Side-chain substitutions in a minibinder against a Paenibacillus phage tail protein

The target is a phage tail protein from Paenibacillus, or possibly one domain of it, with the sequence: MEQEQMNLIMGIGPELQFSADIKKTIRVGTVKQIKEVNELHNDGLIKIKYSLAIGTPEEKEVATAKWVEILNIICIEGFDKEEFEDSIPELMESAVERFLLGQQGAG

The starting design is a minibinder of 83 residues: MSRRRRIIREQIRKYRILIRTFRRSVRSSVRFLRRFIRAYRRSSSSLRRELLRDQIRNTIKDYRAFRRLVRFFRRQLARAQAL

Co-folded model of the target and the binder:
């Protein structure tokens, strides 16, 4: 069995960088995991981005926690708040996109 | 006097940052939408199509909301610059 096929069965996706010092392995998510992220994304992304940009300190803290929750679902190694604070926002968005697209080429 | 001018300049700076931030989000939404639609068209799995439909719907809503925020802050910027 080829390594790529074994990775697929084990739910291991690509390794992505989030900053110079932060690399994470993205899950090939299960249906349950994809639904969880999609629900958080469906009701939360505009609120998350709005709150981080112009929210009160309390609203920013809630938005940060939601981002960390999403990143913990999609990254095999997990993700904490300190890593979120050190990560490039555009790379975090790309990671969520990769996760939600899943096994794009393999069908 | 000079404090009022500082406050107006800070507002202008803040509005420019917000416009840039939300324009970036509009562009992200377009990229996500294109990729999700492409993935939807390629998929033969009804479950995968259902999940992608939800993502597409969500991305369209986000795109529209971010565009409204850009327009709103552009209006606020124009008002502040007229002072």
């Amino acid at each position: 069995m080829e390594q790529e096929q074994m990775n697929l069965i084990m739910g291991i996706g690509p390794e992505l960088q989030f900053s110079a010092d932060i690399k994470k392995t993205i899950r090939v998510g299960t249906v349950k995991q994809i639904k969880e992220v999609n629900e958080l994304h469906n009701d939360g992304l505009i609120k998350i981005k709005y709150s981080l940009a112009i929210g009160t300190p309390e609203e920013k803290e809630v938005a940060t926690a939601k981002w960390v929750e999403i990143l913990n679902i999609i990254c095999i190694e997990g993700f904490d708040k300190e890593e979120f604070e050190d990560s490039i926002p555009e790379l975090m968005e790309s990671a969520v996109e990769r996760f939600l697209l899943g096994q794009q080429g393999a069908g | 006097m000079s404090r009022r001018r500082r406050i107006i300049r800070e507002q202008i700076r803040k509005y420019r940052i917000l416009i840039r931030t939300f324009r970036r989000s509009v562009r992200s939404s377009v990229r996500f939408l294109r990729r999700f639609i492409r993935a939807y068209r390629r998929s033969s799995s009804s479950l995968r199509r259902e999940l992608l439909r939800d993502q597409i719907r969500n991305t369209i809503k986000d795109y529209r909301a971010f565009r409204r925020l850009v327009r709103f802050f552009r209006r606020q910027l124009a008002r502040a610059q007229a002072l």

The site is largely helical. One stretch of the target, from V31 to I54, mixes hydrophobic side chains such as I34, I46 and Y50 with the polar N38, N42 and K49. Another presents the acidic E93 and E97, then L100, L101 and a loop. The binder's first helix runs from target A53 and I54 past the glutamates to the leucines, while its second follows the stretch from V31 to Y50.

All structures and outcomes here are computed, with each verdict coming from a prediction of the complex and none from an experiment. Each variant is made from, and compared with, the best design so far, called the current lead.

R35N, in the first helix, is predicted to bind better than the starting design. The arginine forms a salt bridge with target E97, and the shorter, neutral asparagine stays against that glutamate through a hydrogen bond. Elsewhere, binder L51 loses contact with target I34. A charge pair is apparently unnecessary here, although the contacts do not show why the amide does better. This variant becomes the current lead.

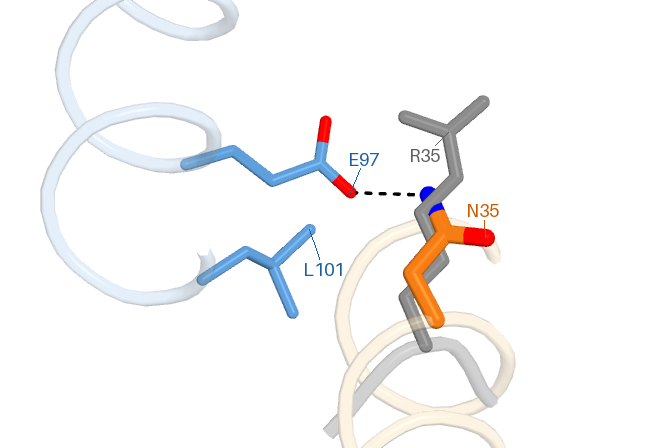
R35N beside target E97 and L101, with the old side chain in gray, the new one in orange and target residues in blue. The close-ups each come from a single predicted structure, whose polar contacts are dashed; the text counts only contacts that most of the models share.

L47I, in the second helix, leaves computed binding about the same. Leucine rests against target V31, whereas its isomer only grazes it. Meanwhile binder L51 regains target I34, and binder R31 pairs with target E97. These changes may offset one another, and the substitution is not kept.

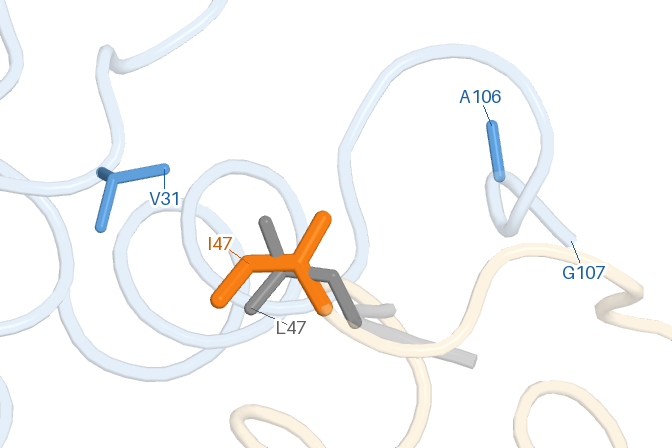
L47I with target V31, A106 and G107.

With F66W, also in the second helix, computed binding goes down. Both rings lie against target I46 and K49, and binder R31 gains a salt bridge to target E97, so the contacts offer no clear cause. The larger indole may simply fit this surface less comfortably. F66 stays.

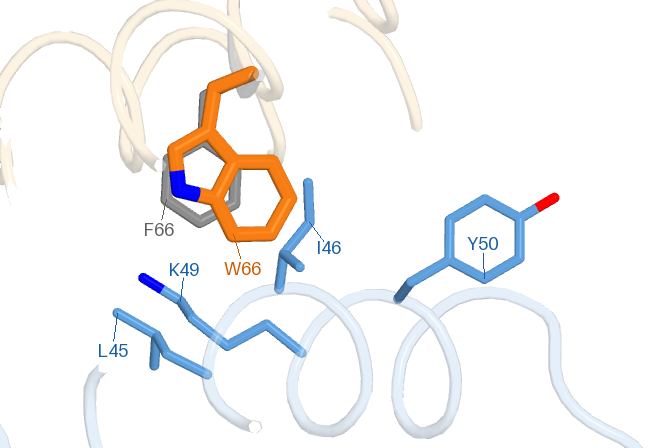
F66W among target L45, I46, K49 and Y50.

L18F, in the first helix, makes little difference to predicted binding. Leucine touches target A53 and I54, while phenylalanine keeps only I54, and binder N35 sits less closely against target E97. The ring seems to be tolerated without adding anything, and the current lead is unchanged.

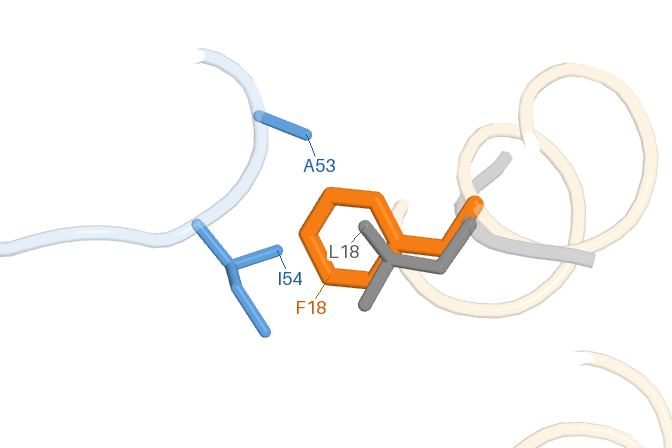
L18F next to target A53 and I54.

L18M+L47F+K61L is predicted to bind far worse. In the current lead, L18 meets target A53 and I54, L47 meets target V31, and K61, in the second helix, brushes target N42. The variant cannot be placed reliably on the target, so there are no new contacts to interpret and no way to single out a substitution. All three are dropped.

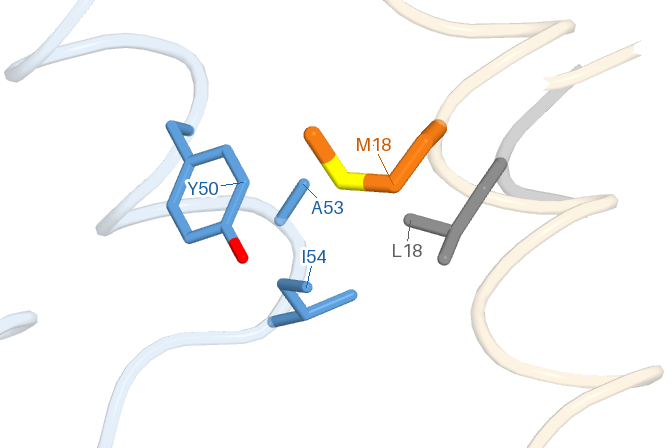
L18M with target Y50, A53 and I54.

Computed binding falls sharply with L18I+N35K+R48E. Besides altering the leucine next to target A53 and I54, this replaces the asparagine bonded to target E97 and the second-helix arginine that hydrogen-bonds to the backbone of target L101. Glutamate cannot donate a hydrogen bond as arginine does, which might contribute, but the modelled complex is too uncertain to support any one explanation. The current lead stands.

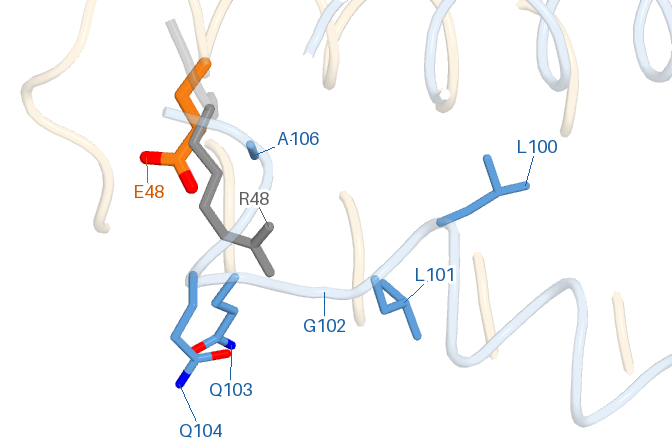
R48E near target L100, L101, G102, Q103, Q104 and A106.

Y15T+F32W+D54E is predicted to boost binding greatly. In the first helix, F32 lies against target E93 and E97, whereas tryptophan keeps E97 and reaches H41 and V96. Position 15 has no stable contact before or after, and the longer glutamate at 54, in the second helix, just reaches target N38. Binder K14 and I17 also settle onto target I54, and L18 onto target Y50. In exchange, binder F22 leaves Y50, S28 loses its hydrogen bond to target E93, and N35 fits less closely against E97.

The broad indole, covering more nonpolar surface, is a plausible source of the gain, but this variant does not separate it from its companions. All three substitutions enter the current lead.

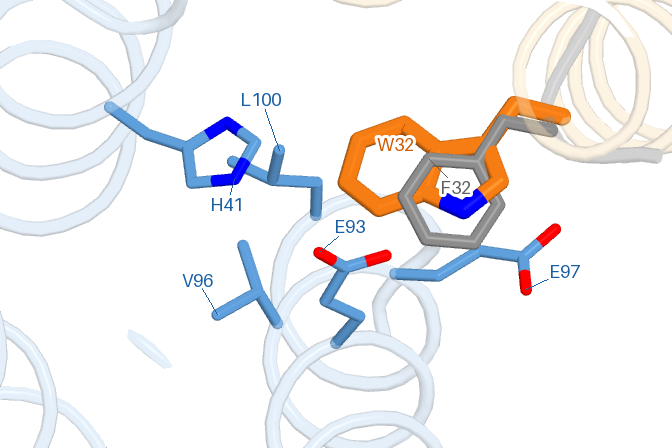
F32W among target H41, E93, V96, E97 and L100.

M1S+T21V+W32L is predicted to diminish binding greatly. The binder's first residue makes no lasting contact in either form, and position 21 skims target K49 and A53 as either threonine or valine. The visible change is at 32, where leucine retains target E97 but gives up H41 and V96. This suggests that the reach of tryptophan matters, though the other substitutions may contribute. None is retained.

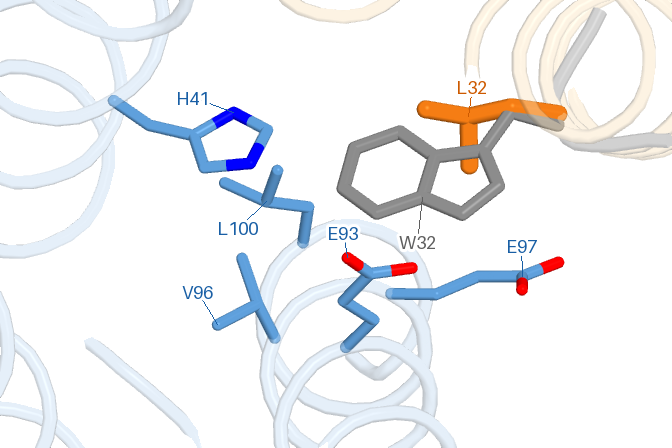
W32L with target H41, E93, V96, E97 and L100.

With R48Y, computed binding holds roughly level. Tyrosine, like arginine, hydrogen-bonds to the backbone of target L101, and it also leans on Q104 in the target's loop. The positive charge therefore appears dispensable, at least while that bond survives. The current lead keeps R48.

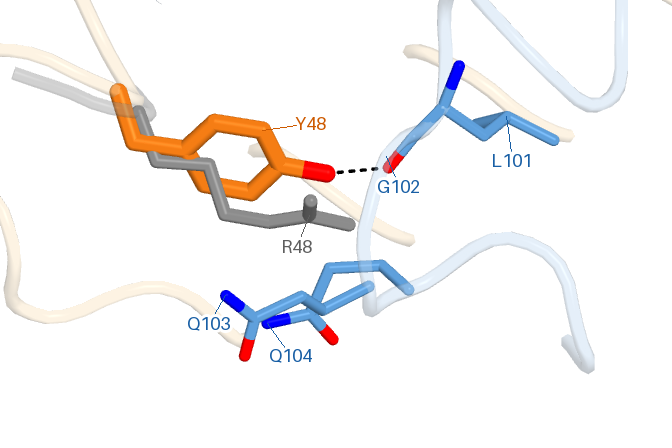
R48Y beside target L101, G102, Q103 and Q104.

L18I+F36L+F73H is predicted to bind worse. Isoleucine at 18 preserves the contacts with target Y50 and I54, and histidine at 73, in the second helix, turns a glancing contact with Y50 into a close, hydrogen-bonded one. In the first helix, however, F36 covers target L100 and L101, while leucine hardly reaches L101. Nearby, binder W32 trades target H41 and V96 for L101, and N35 loses its hydrogen bond to target E97.

The smaller residue at 36 may unsettle its neighbours, outweighing gains that include binder F22 meeting target K49 and Y50, but it is not tested alone. The set is discarded.

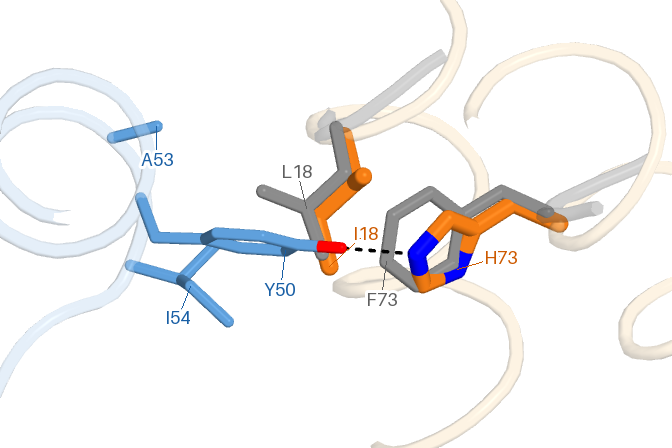
L18I and F73H with target Y50, A53 and I54.

K14F+S25V+N35Q, all in the first helix, sends computed binding steeply down. Beforehand, K14 rests on target I54, S25 hydrogen-bonds to target K49, and N35 bonds to target E97 while touching L101. Valine has no hydroxyl, and glutamine carries its amide farther out, so either could upset a polar contact. The prediction yields no dependable arrangement of the two chains, leaving the cause open, and the variant is set aside.

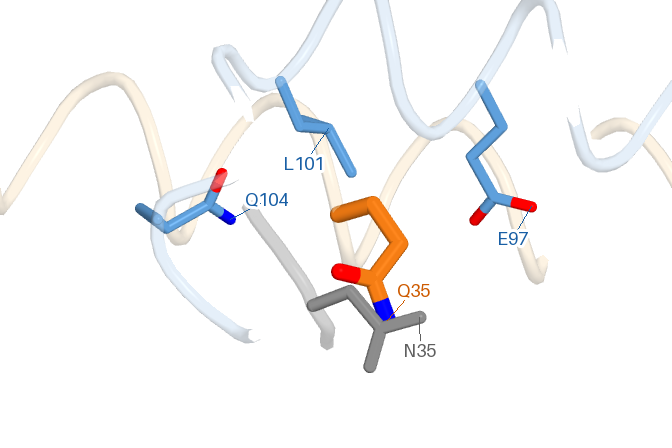
N35Q near target E97, L101 and Q104.

S25W on its own is predicted to bind much worse. Tryptophan still touches target K49 but loses the hydrogen bond that serine makes, and the binder shifts. Its K14 and I17 leave target I54, and its L18 leaves target Y50. New contacts from binder F22, R24 and L51 to target Y50, E90 and I34, respectively, do not compensate. A small polar residue probably lets the helix sit close here, and S25 stays.

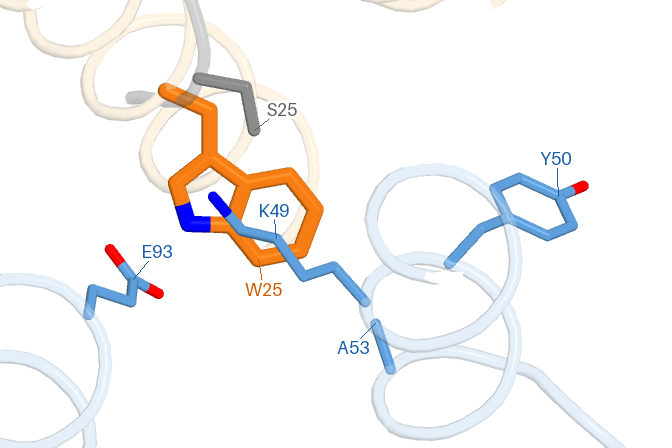
S25W with target K49, Y50, A53 and E93.

L18W brings a large drop in computed binding. Where leucine spans target Y50 and I54, tryptophan lies on A53 and I54 and hydrogen-bonds to the A53 backbone. Binder K14 and I17 lose I54, binder F22 moves from target I46 to Y50 and I54, and S28 regains its bond to target E93. Since phenylalanine is tolerated in an earlier lead, the indole may exceed the room available and displace its neighbours. L18 is retained.

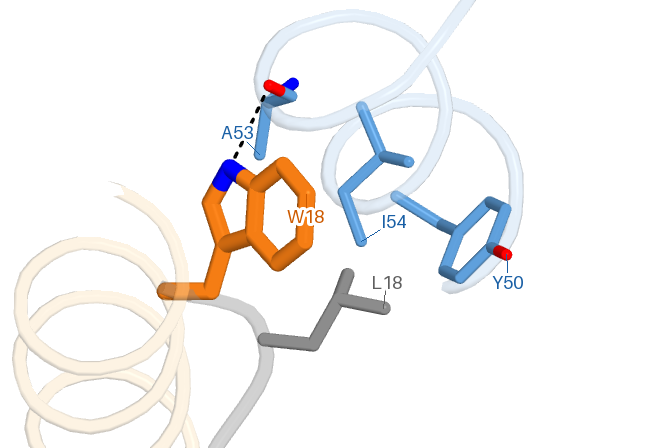
L18W beside target Y50, A53 and I54.

F66M is predicted to bind about as well as the current lead. Phenylalanine covers target L45, I46 and K49, and methionine keeps only I46, but binder D62 picks up L45 while F22 picks up K49 and Y50. Neighbours can apparently cover for a slimmer, flexible side chain, in contrast to the bulkier tryptophan tried earlier. The substitution is not carried forward.

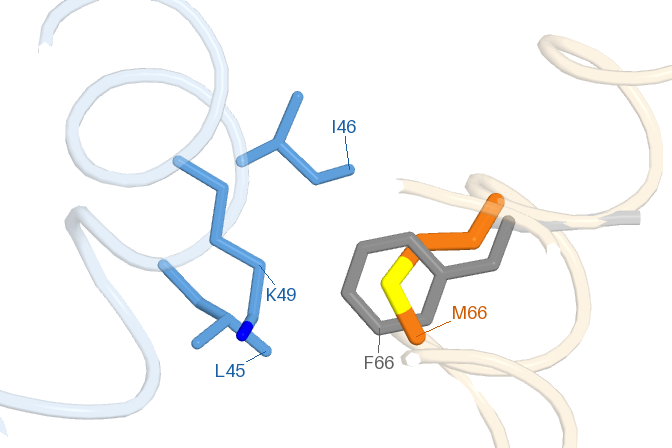
F66M with target L45, I46 and K49.

R31K, in the first helix, has no appreciable effect on computed binding. In the current lead the arginine forms a salt bridge with target E97, and lysine does the same. Either positive group seems to serve, and R31 remains.

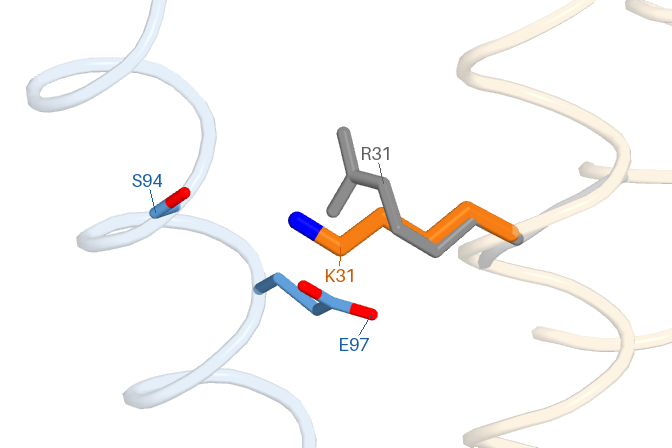
R31K near target S94 and E97.

F22L, in the first helix, is predicted to diminish binding severely. The phenyl ring reaches target I46, whereas leucine finds no lasting partner. Binder K14 and I17 also come away from target I54, and L18 from target Y50, although binder R24, L51 and A65 gain target E90, I34 and I46, respectively. The losses resemble those of S25W, suggesting that the ring helps seat this end of the helix and that hydrophobicity alone is insufficient. F22 is kept.

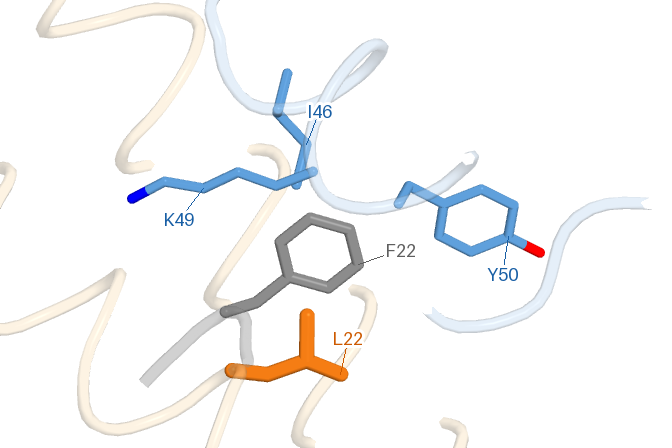
F22L with target I46, K49 and Y50.

With Q55F, in the second helix, computed binding goes up. Glutamine touches target L100 and hydrogen-bonds to its backbone. Phenylalanine gives up that bond but keeps L100 and extends to target I34 and N38. Elsewhere, binder F22 gains target K49 and L47 loses target V31. A ring bridging hydrophobic residues from both stretches of the site plausibly repays the lost hydrogen bond, and the substitution is adopted.

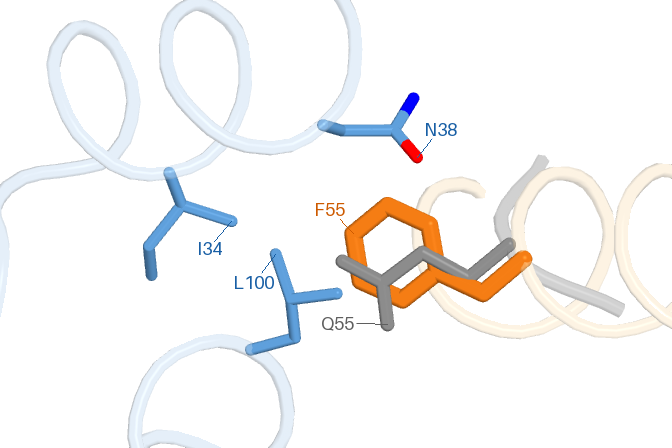
Q55F among target I34, N38 and L100.

The best design overall is thus Y15T+F32W+R35N+D54E+Q55F, which has a confidently modelled interface and is predicted to bind far better than the start. Its sequence is: MSRRRRIIREQIRKTRILIRTFRRSVRSSVRWLRNFIRAYRRSSSSLRRELLREFIRNTIKDYRAFRRLVRFFRRQLARAQAL

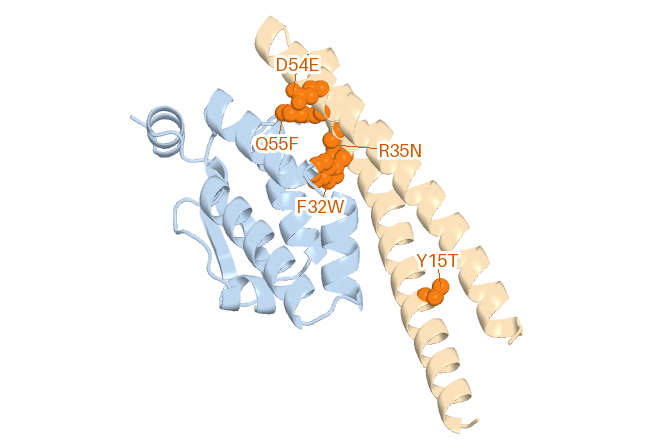
The final complex, with the target in pale blue, the binder in pale orange and the side chains that differ from the start as orange spheres.

Against this target, the predictions favor a group of aromatic binder residues around target L100: tryptophan at 32 reaching H41 and V96, phenylalanine at 36 extending to L101, and phenylalanine at 55 bridging to I34 and N38. The evidence for 32 and 36 comes only from combined substitutions. Toward the other end of the site, they favor phenylalanine at 22 against target I46 and moderately sized hydrophobic residues at 18 and 66, with leucine or phenylalanine at the former and phenylalanine or methionine at the latter.

Among polar positions, the predictions favor a small hydrogen-bonding serine at 25 facing target K49 and asparagine at 35 facing target E97. There is more latitude at 31, which accepts arginine or lysine, and at 48, which accepts arginine or tyrosine. The changes to avoid are tryptophan at 18, 25 or 66, and shrinking the ring to leucine at 22 and probably at 32 and 36. Added bulk is expected to help where it reaches new target surface while leaving the first helix seated.